# Minibinder edits against a DUF6932 family protein

The target is a DUF6932 family protein from Methylobacteriaceae.

Target sequence: MRSMAGTKFDYAPLLAPGRHYRHLTEIEDLCVKPFLNSEVRPNLFARLCTFVQTIKSAAICCEILVNGSFLTVKNDPSDVDVALLMDPDVAESLNADQEAIIDAINDNIFIDKVDAFAETLFPIGHASFRLDGNERLWSEQYGSEHNGVYLKGIAVLRVGETDVGLRIRR

Starting binder: PPGIDLPELQALLEADDVAAAERMLDEIAAIHAKSPEGPSKSYRVGVSLAVEFYLFRGDEEKAALFESKR

The two are predicted to dock like this:
């Protein structure tokens, strides 16, 4: 079942198609500072920052992909869409505190208005790789989209050492 | 065992209601101290969230206050 979340695709994207590695300050420059009349974007960004810094301080090596209407010209998005992608060896070796954070993300109780999920990105040829189960992850990673009117770019924050980006480009 | 309502904690932090955020965490910690399982996952996440909330805002004293609750 595929969501027809038309508001995300009704608005022109802020980034050209593809993946764009960004630091939080660059996301602020792109998604907050130009929107002088938005009362919601500064708070959405502050919540994204808390999300990212909690992941960094917990030392969870991953890529954090920012997507959705926050990366469009929509003045007042309702949330920030986030995917957190880990290598298999990282996901298998999480300690108890790291697991608690990942569980809170996937239980949708971590940070309100940061609409996030966390998944393991298995390389092609891995025993756990499932082409049919990876459709959402492909959409999030390539910036192309299954349902959209626009090809969209995504912002990617890298946390620590990860091979997630290598699998995408190869 | 009972846990922390993370969205409510986040709202208290955004309101800079430090006393209420502390009470929420301390009340749950007291319950967990009587539990053989120890602190809940949501408590541990809540402490980390509060610490990072204040570190991002440059408030090292409040960040340290919540760090002490680990």
């Amino acid at each position: 079942m595929r969501s027809m979340a038309g508001t995300k695709f009704d608005y022109a994207p802020l980034l050209a198609p593809g993946r764009h590695y960004r630091h939080l300050t660059e996301i602020e420059d792109l998604c907050v500072k130009p929107f002088l009349n938005s009362e919601v974007r500064p708070n959405l960004f502050a919540r994204l920052c808390t999300f990212v810094q909690t992941i960094k301080s917990a030392a969870i090596c991953c890529e954090i992909l920012v997507n959705g209407s926050f990366l469009t010209v929509k003045n007042d998005p309702s949330d920030v869409d986030v995917a957190l992608l880990m290598d298999p060896d990282v996901a298998e070796s999480l300690n108890a505190d790291q697991e608690a954070i990942i569980d809170a993300i996937n239980d949708n109780i971590f940070i309100d208005k940061v609409d996030a999920f966390a998944e393991t990105l298995f390389p092609i040829g891995h025993a756990s790789f499932r082409l049919d189960g990876n459709e959402r992850l492909w959409s999030e990673q390539y910036g192309s989209e299954h349902n959209g009117v626009y090809l969209k770019g995504i912002a990617v924050l890298r946390v620590g050492e990860t091979d997630v980006g290598l699998r995408i480009r190869r | 065992p009972p846990g922390i309502d993370l969205p409510e904690l986040q709202a208290l932090l955004e309101a800079d209601d430090v006393a209420a955020a502390e009470r929420m965490l301390d009340e749950i910690a007291a319950i967990h101290a009587k539990s053989p399982e120890g602190p809940s996952k949501s408590y541990r996440v809540g402490v980390s969230l509060a610490v990072e909330f204040y570190l991002f805002r440059g408030d090292e004293e409040k960040a340290a206050l919540f760090e002490s609750k680990r």

All structures and outcomes here are model predictions, untested by experiment.

## Round 1: Leu6Ile

Leu6Ile, in the binder's first helix, is predicted to impair binding severely. Leu6 rests against the target's Ile109, whereas the isoleucine variant cannot be placed reliably on the target. The two side chains are similarly hydrophobic, so the likely problem is shape, with isoleucine branching closer to the backbone. The starting design remains the parent.

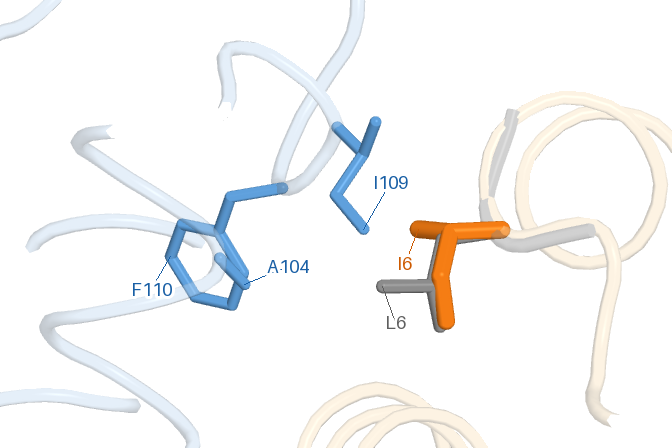
Leu6Ile, with the old side chain in gray, the new one in orange, and target residues Ala104, Ile109 and Phe110 in blue. Only one of the repeated predictions is pictured each time, with dashes for its possible hydrogen bonds; only those that persist from model to model count as bonds in the text.

## Round 2: Phe53Tyr

With Phe53Tyr, in the binder's third helix, predicted binding is reduced. Phe53 only grazes the target's Thr50, and adding a hydroxyl leaves the binder's placement uncertain. So slight a contact does little to explain the loss. Phe53 stays.

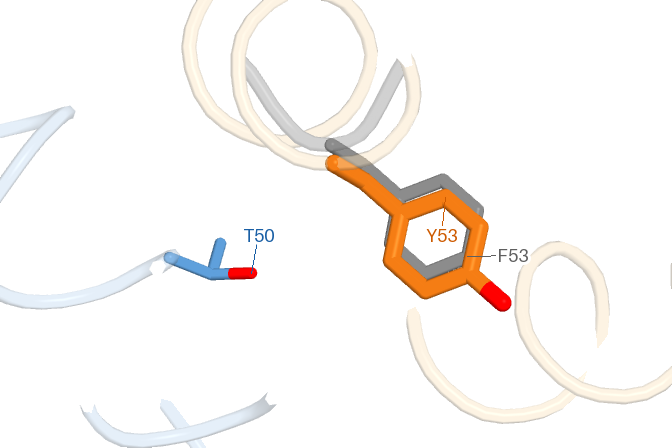
Phe53Tyr beside the target's Thr50.

## Round 3: Leu49Ile

Leu49Ile, also in helix 3, outperforms the parent in silico. Leucine merely brushes the target's Thr50, Thr54, Phe110 and Ile111, while isoleucine settles against Phe110 and Ile111. Its branching seems to bring hydrocarbon closer to this hydrophobic stretch of loop. The Ile49 variant becomes the parent.

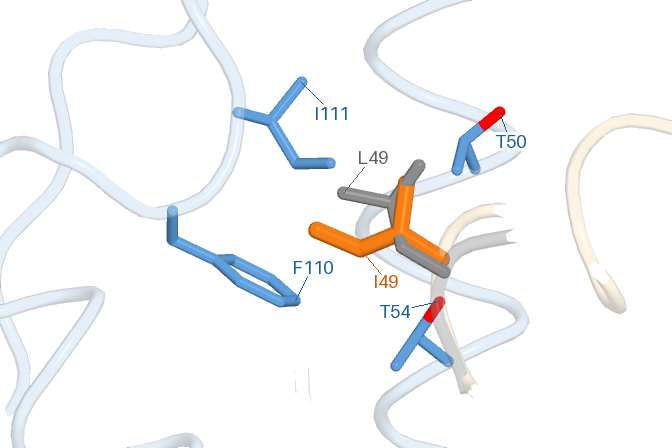
Leu49Ile among target residues Thr50, Thr54, Phe110 and Ile111.

## Round 4: Ile49Tyr

Ile49Tyr is computed to be strongly unfavorable. Isoleucine's fit against the target's Phe110 and Ile111 gives way to a complex with no dependable arrangement. A bulky ring with a polar tip is probably more than this space can accommodate, and Ile49 is kept.

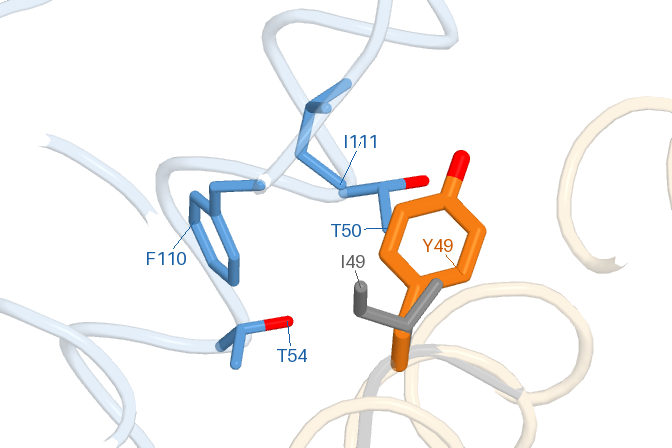
Ile49Tyr laid onto the parent's pose, with target residues Thr50, Thr54, Phe110 and Ile111.

## Round 5: Glu14Gln

In helix 1, Glu14Gln is predicted to diminish binding sharply. Glu14 hydrogen-bonds to the target's Asn43 and forms a salt bridge with its Arg47. With glutamine, no convincing docking emerges. Since the amide keeps roughly the same shape and can still form hydrogen bonds, the missing negative charge is the likeliest cause. The parent retains Glu14.

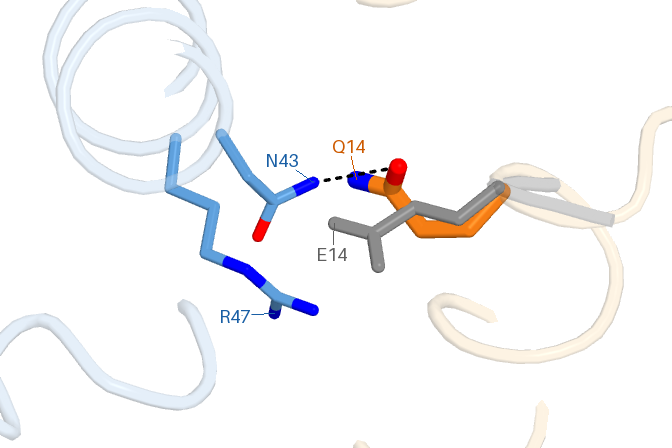
Glu14Gln with the target's Asn43 and Arg47.

## Round 6: Lys41Leu + Val45Gln

The helix 3 pair Lys41Leu + Val45Gln underperforms badly in silico. In the parent, Lys41 lies against the target's Ala100 and makes a salt bridge to Asp103, while Val45 nestles among the target's Ala100, Ile101 and Phe110. The variant has no well-defined position. Either removing the charge or putting an amide into a hydrophobic patch could be responsible, and neither edit is kept.

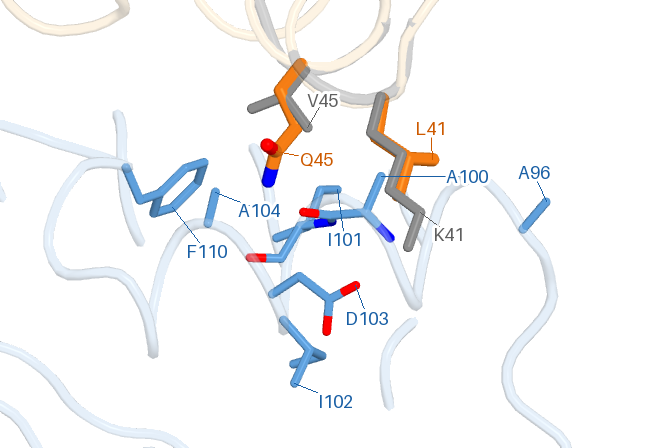
Lys41Leu + Val45Gln laid onto the parent's pose, with target residues including Ala100, Ile101, Asp103 and Phe110.

## Round 7: Glu52Phe + Phe56Ser

Predicted binding is greatly reduced by Glu52Phe + Phe56Ser, farther along helix 3. Glu52 lies along the target's Gln53 and Thr54 and hydrogen-bonds to Ser57, and Phe56 covers the target's Ala46 and Cys49. After the edits, the binding geometry is unresolved. One removes a hydrogen-bond acceptor and the other a broad nonpolar surface, but their effects cannot be separated here. Both are dropped.

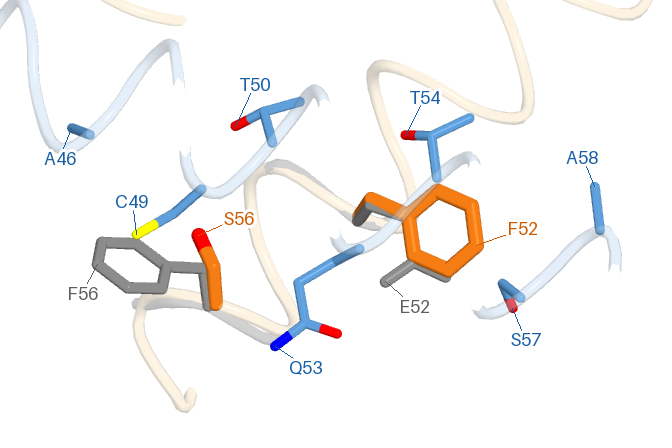
Glu52Phe + Phe56Ser laid onto the parent's pose, with target residues including Ala46, Cys49, Gln53, Thr54 and Ser57.

## Round 8: Ile49Ser

Ile49Ser leaves predicted binding essentially unchanged. However, the binder now sits differently: where Ile49 met the target's Phe110 and Ile111, Ser49 just skims its Tyr21. The result therefore describes another arrangement and does not show that serine suits the original hydrophobic site. The parent keeps Ile49.

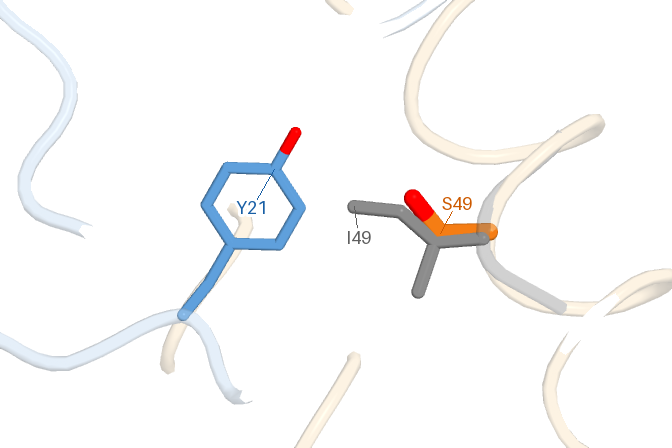
Ile49Ser near the target's Tyr21, with the parent laid onto the new pose.

## Round 9: Lys41Leu

On its own, Lys41Leu is computed to be highly unfavorable. The binder shifts to a different pose, in which Leu41 contacts the target's Thr162 and Asp163 in place of lysine's partners, Ala100 and Asp103. This suggests that the salt bridge helps hold the original orientation. The edit could also account for round 6 by itself, leaving the effect of Val45Gln unknown. Lys41 stays.

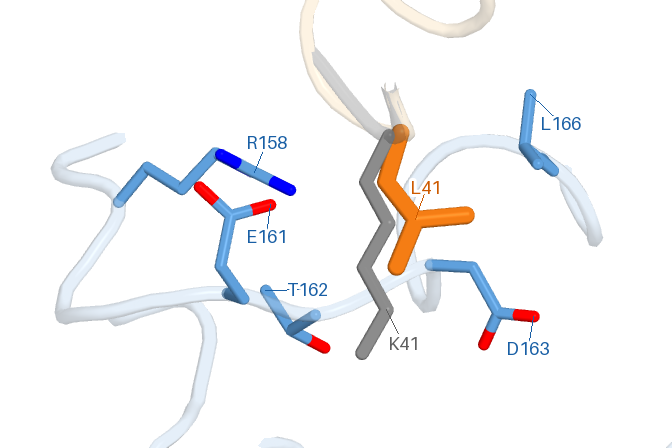
Lys41Leu with target residues including Thr162 and Asp163, the parent laid onto the new pose.

## Round 10: Gln10Asn + Val45Phe

Together, Gln10Asn + Val45Phe are predicted to impair binding greatly. From helix 1, Gln10 touches the target's Arg47, Ile111 and Asp112 and hydrogen-bonds to the Asp112 backbone. Val45 occupies the target's Ala100, Ile101 and Phe110 patch. The variant cannot be positioned with any certainty. Asparagine may be too short, or phenylalanine too large, or both, and the parent stands.

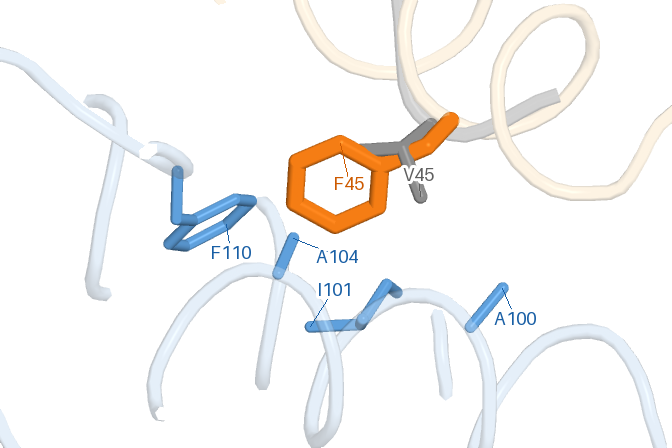
Val45Phe laid onto the parent's pose, with target residues Ala100, Ile101, Ala104 and Phe110.

## Round 11: Phe53Tyr

Phe53Tyr, now on the Ile49 parent, underperforms in silico. This time the complex is defined, and tyrosine makes the same glancing contact with the target's Thr50 as phenylalanine. The contacts offer no explanation, but the hydroxyl is disfavored in both backgrounds. Phe53 is retained.

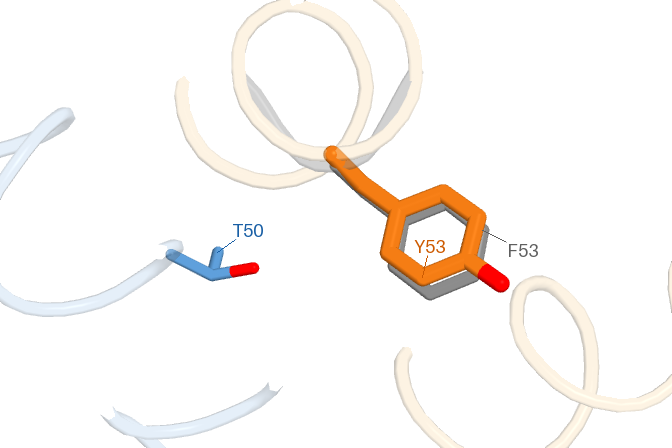
Phe53Tyr next to target residue Thr50.

## Round 12: Glu14Trp

Glu14Trp is predicted to diminish binding. Tryptophan spreads over the target's Asn43, Ala46 and Arg47, giving up glutamate's hydrogen bond and salt bridge. Elsewhere, the binder's Gln10 gains a hydrogen bond to the backbone of the target's Phe110. These new contacts may partly offset the missing charge, which would explain a milder loss than with glutamine. Glu14 remains.

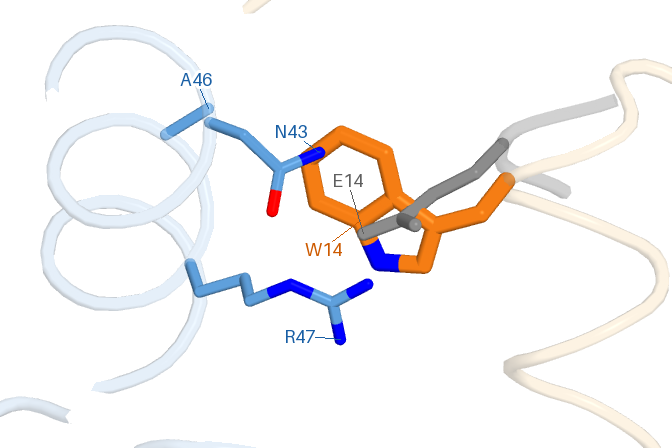
Glu14Trp with target residues Asn43, Ala46 and Arg47.

## Round 13: Pro7Lys + Leu55Glu

Pro7Lys + Leu55Glu is predicted to boost binding greatly. In helix 1, Pro7 hardly reaches the target's Ile109, whereas Lys7 lies against its Asp112. Position 55, in helix 3, makes no lasting target contact as either leucine or glutamate.

Lysine's positive charge plausibly suits the nearby aspartate, although no salt bridge is seen, and replacing proline may steady the helix. Glu55 could contribute indirectly through the binder's fold or surface charge, so the gain belongs to the pair. Both edits enter the parent.

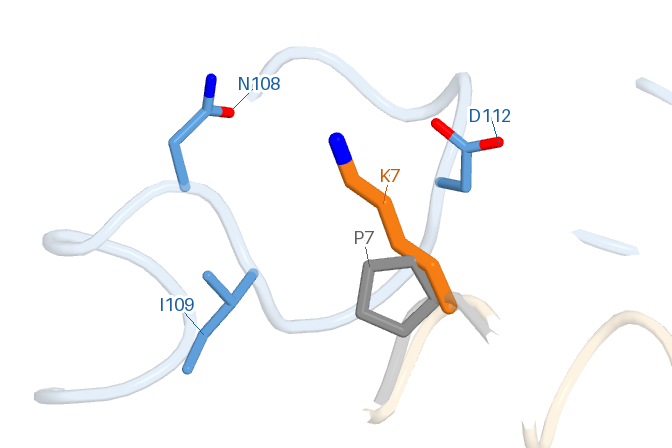
Pro7Lys with target residues Asn108, Ile109 and Asp112.

## Round 14: Arg44Tyr + Val45Leu

With Arg44Tyr + Val45Leu, in helix 3, predicted binding is much reduced. The parent's Arg44 forms a salt bridge with the target's Asp97, and Val45 meets the target's Ala100, Ile101 and Phe110. The variant finds no reliable seat. Tyrosine cannot replace the ion pair, and leucine may crowd the patch, but neither edit is tested alone. The parent is unchanged.

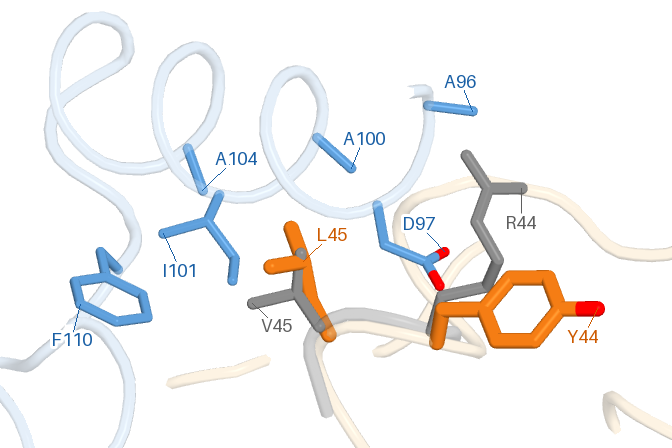
Arg44Tyr + Val45Leu laid onto the parent's pose, with target residues including Asp97, Ala100, Ile101 and Phe110.

## Round 15: Gln10Met

Gln10Met is computed to be favorable. In this parent, Gln10 contacts the target's Arg47 and Asp112 and hydrogen-bonds to the Asp112 backbone. Methionine exchanges all that for contact with the target's Ile111, which the binder's Ile49 now relinquishes. A flexible nonpolar chain on Ile111 appears to be worth more than the hydrogen bond, perhaps because it sheds water more easily than an amide. Met10 is carried forward.

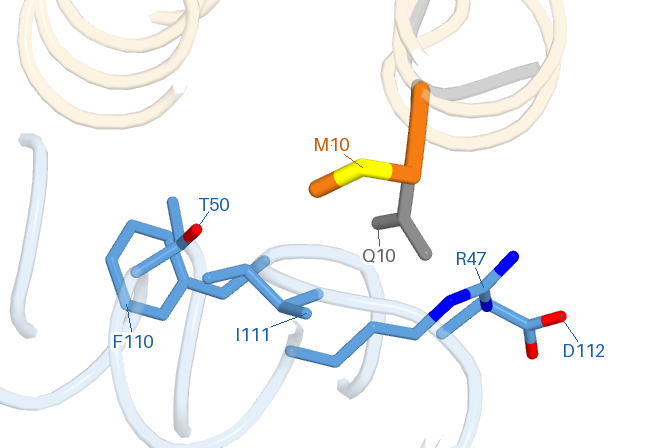
Gln10Met among target residues Arg47, Thr50, Phe110, Ile111 and Asp112.

## Round 16: Leu6Lys

Leu6Lys underperforms the parent by a wide margin in silico. Leu6 leans on the target's Ile109, and with lysine the binder's location becomes unclear. A charged, unbranched chain is presumably a poor partner for that nonpolar residue. Taken with round 1, this suggests that both hydrophobicity and leucine's shape matter. Leu6 stays.

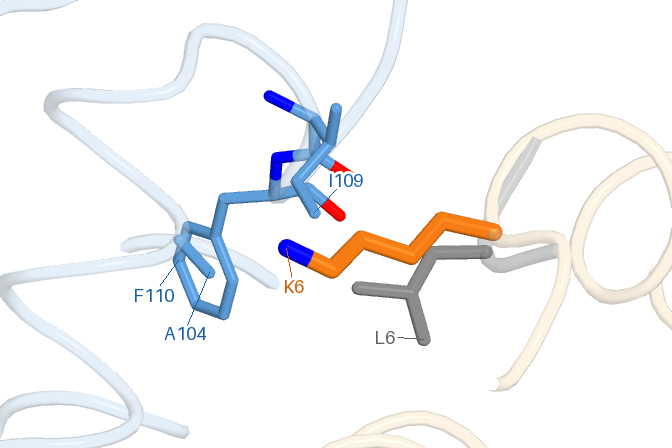
Leu6Lys laid onto the parent's pose, with target residues Ala104, Ile109 and Phe110.

## Pro7Lys + Gln10Met + Leu49Ile + Leu55Glu

The best design overall carries Pro7Lys + Gln10Met + Leu49Ile + Leu55Glu. Its predicted binding is greatly improved over the start, and its interface is modelled with confidence.

Final binder: PPGIDLKELMALLEADDVAAAERMLDEIAAIHAKSPEGPSKSYRVGVSIAVEFYEFRGDEEKAALFESKR

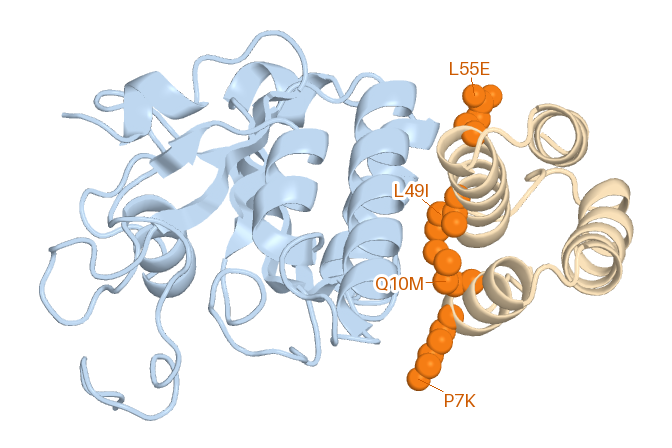
The whole final complex, with the target in pale blue, the binder in pale orange, and side chains that differ from the start as orange spheres.

## What this target wants from a binder

The predictions favor well-fitted aliphatic side chains along the target's hydrophobic loop: binder Leu6 on Ile109, Ile49 on Phe110 and Met10 on Ile111. The binder's Val45 extends this surface from Phe110 to the target's Ala100 and Ile101.

Around that core, they favor complementary charges, with binder Glu14 facing Arg47 and Asn43, Lys41 facing Asp103, and Arg44 facing Asp97. Lys7, beside the target's Asp112, is favored in combination with Glu55. Along the target helix spanning Ala46 to Ser57, the binder's Glu52 supplies a hydrogen bond and Phe56 an aromatic face. The case for binder positions 7, 44, 45, 52, 55 and 56 rests only on paired edits.

The predictions argue against removing the charge at binder position 14 or 41, replacing Leu6 with isoleucine or lysine, and placing tyrosine at 49 or 53. Even conservative swaps need judging site by site, since leucine to isoleucine is computed to be favorable at 49 and strongly unfavorable at 6.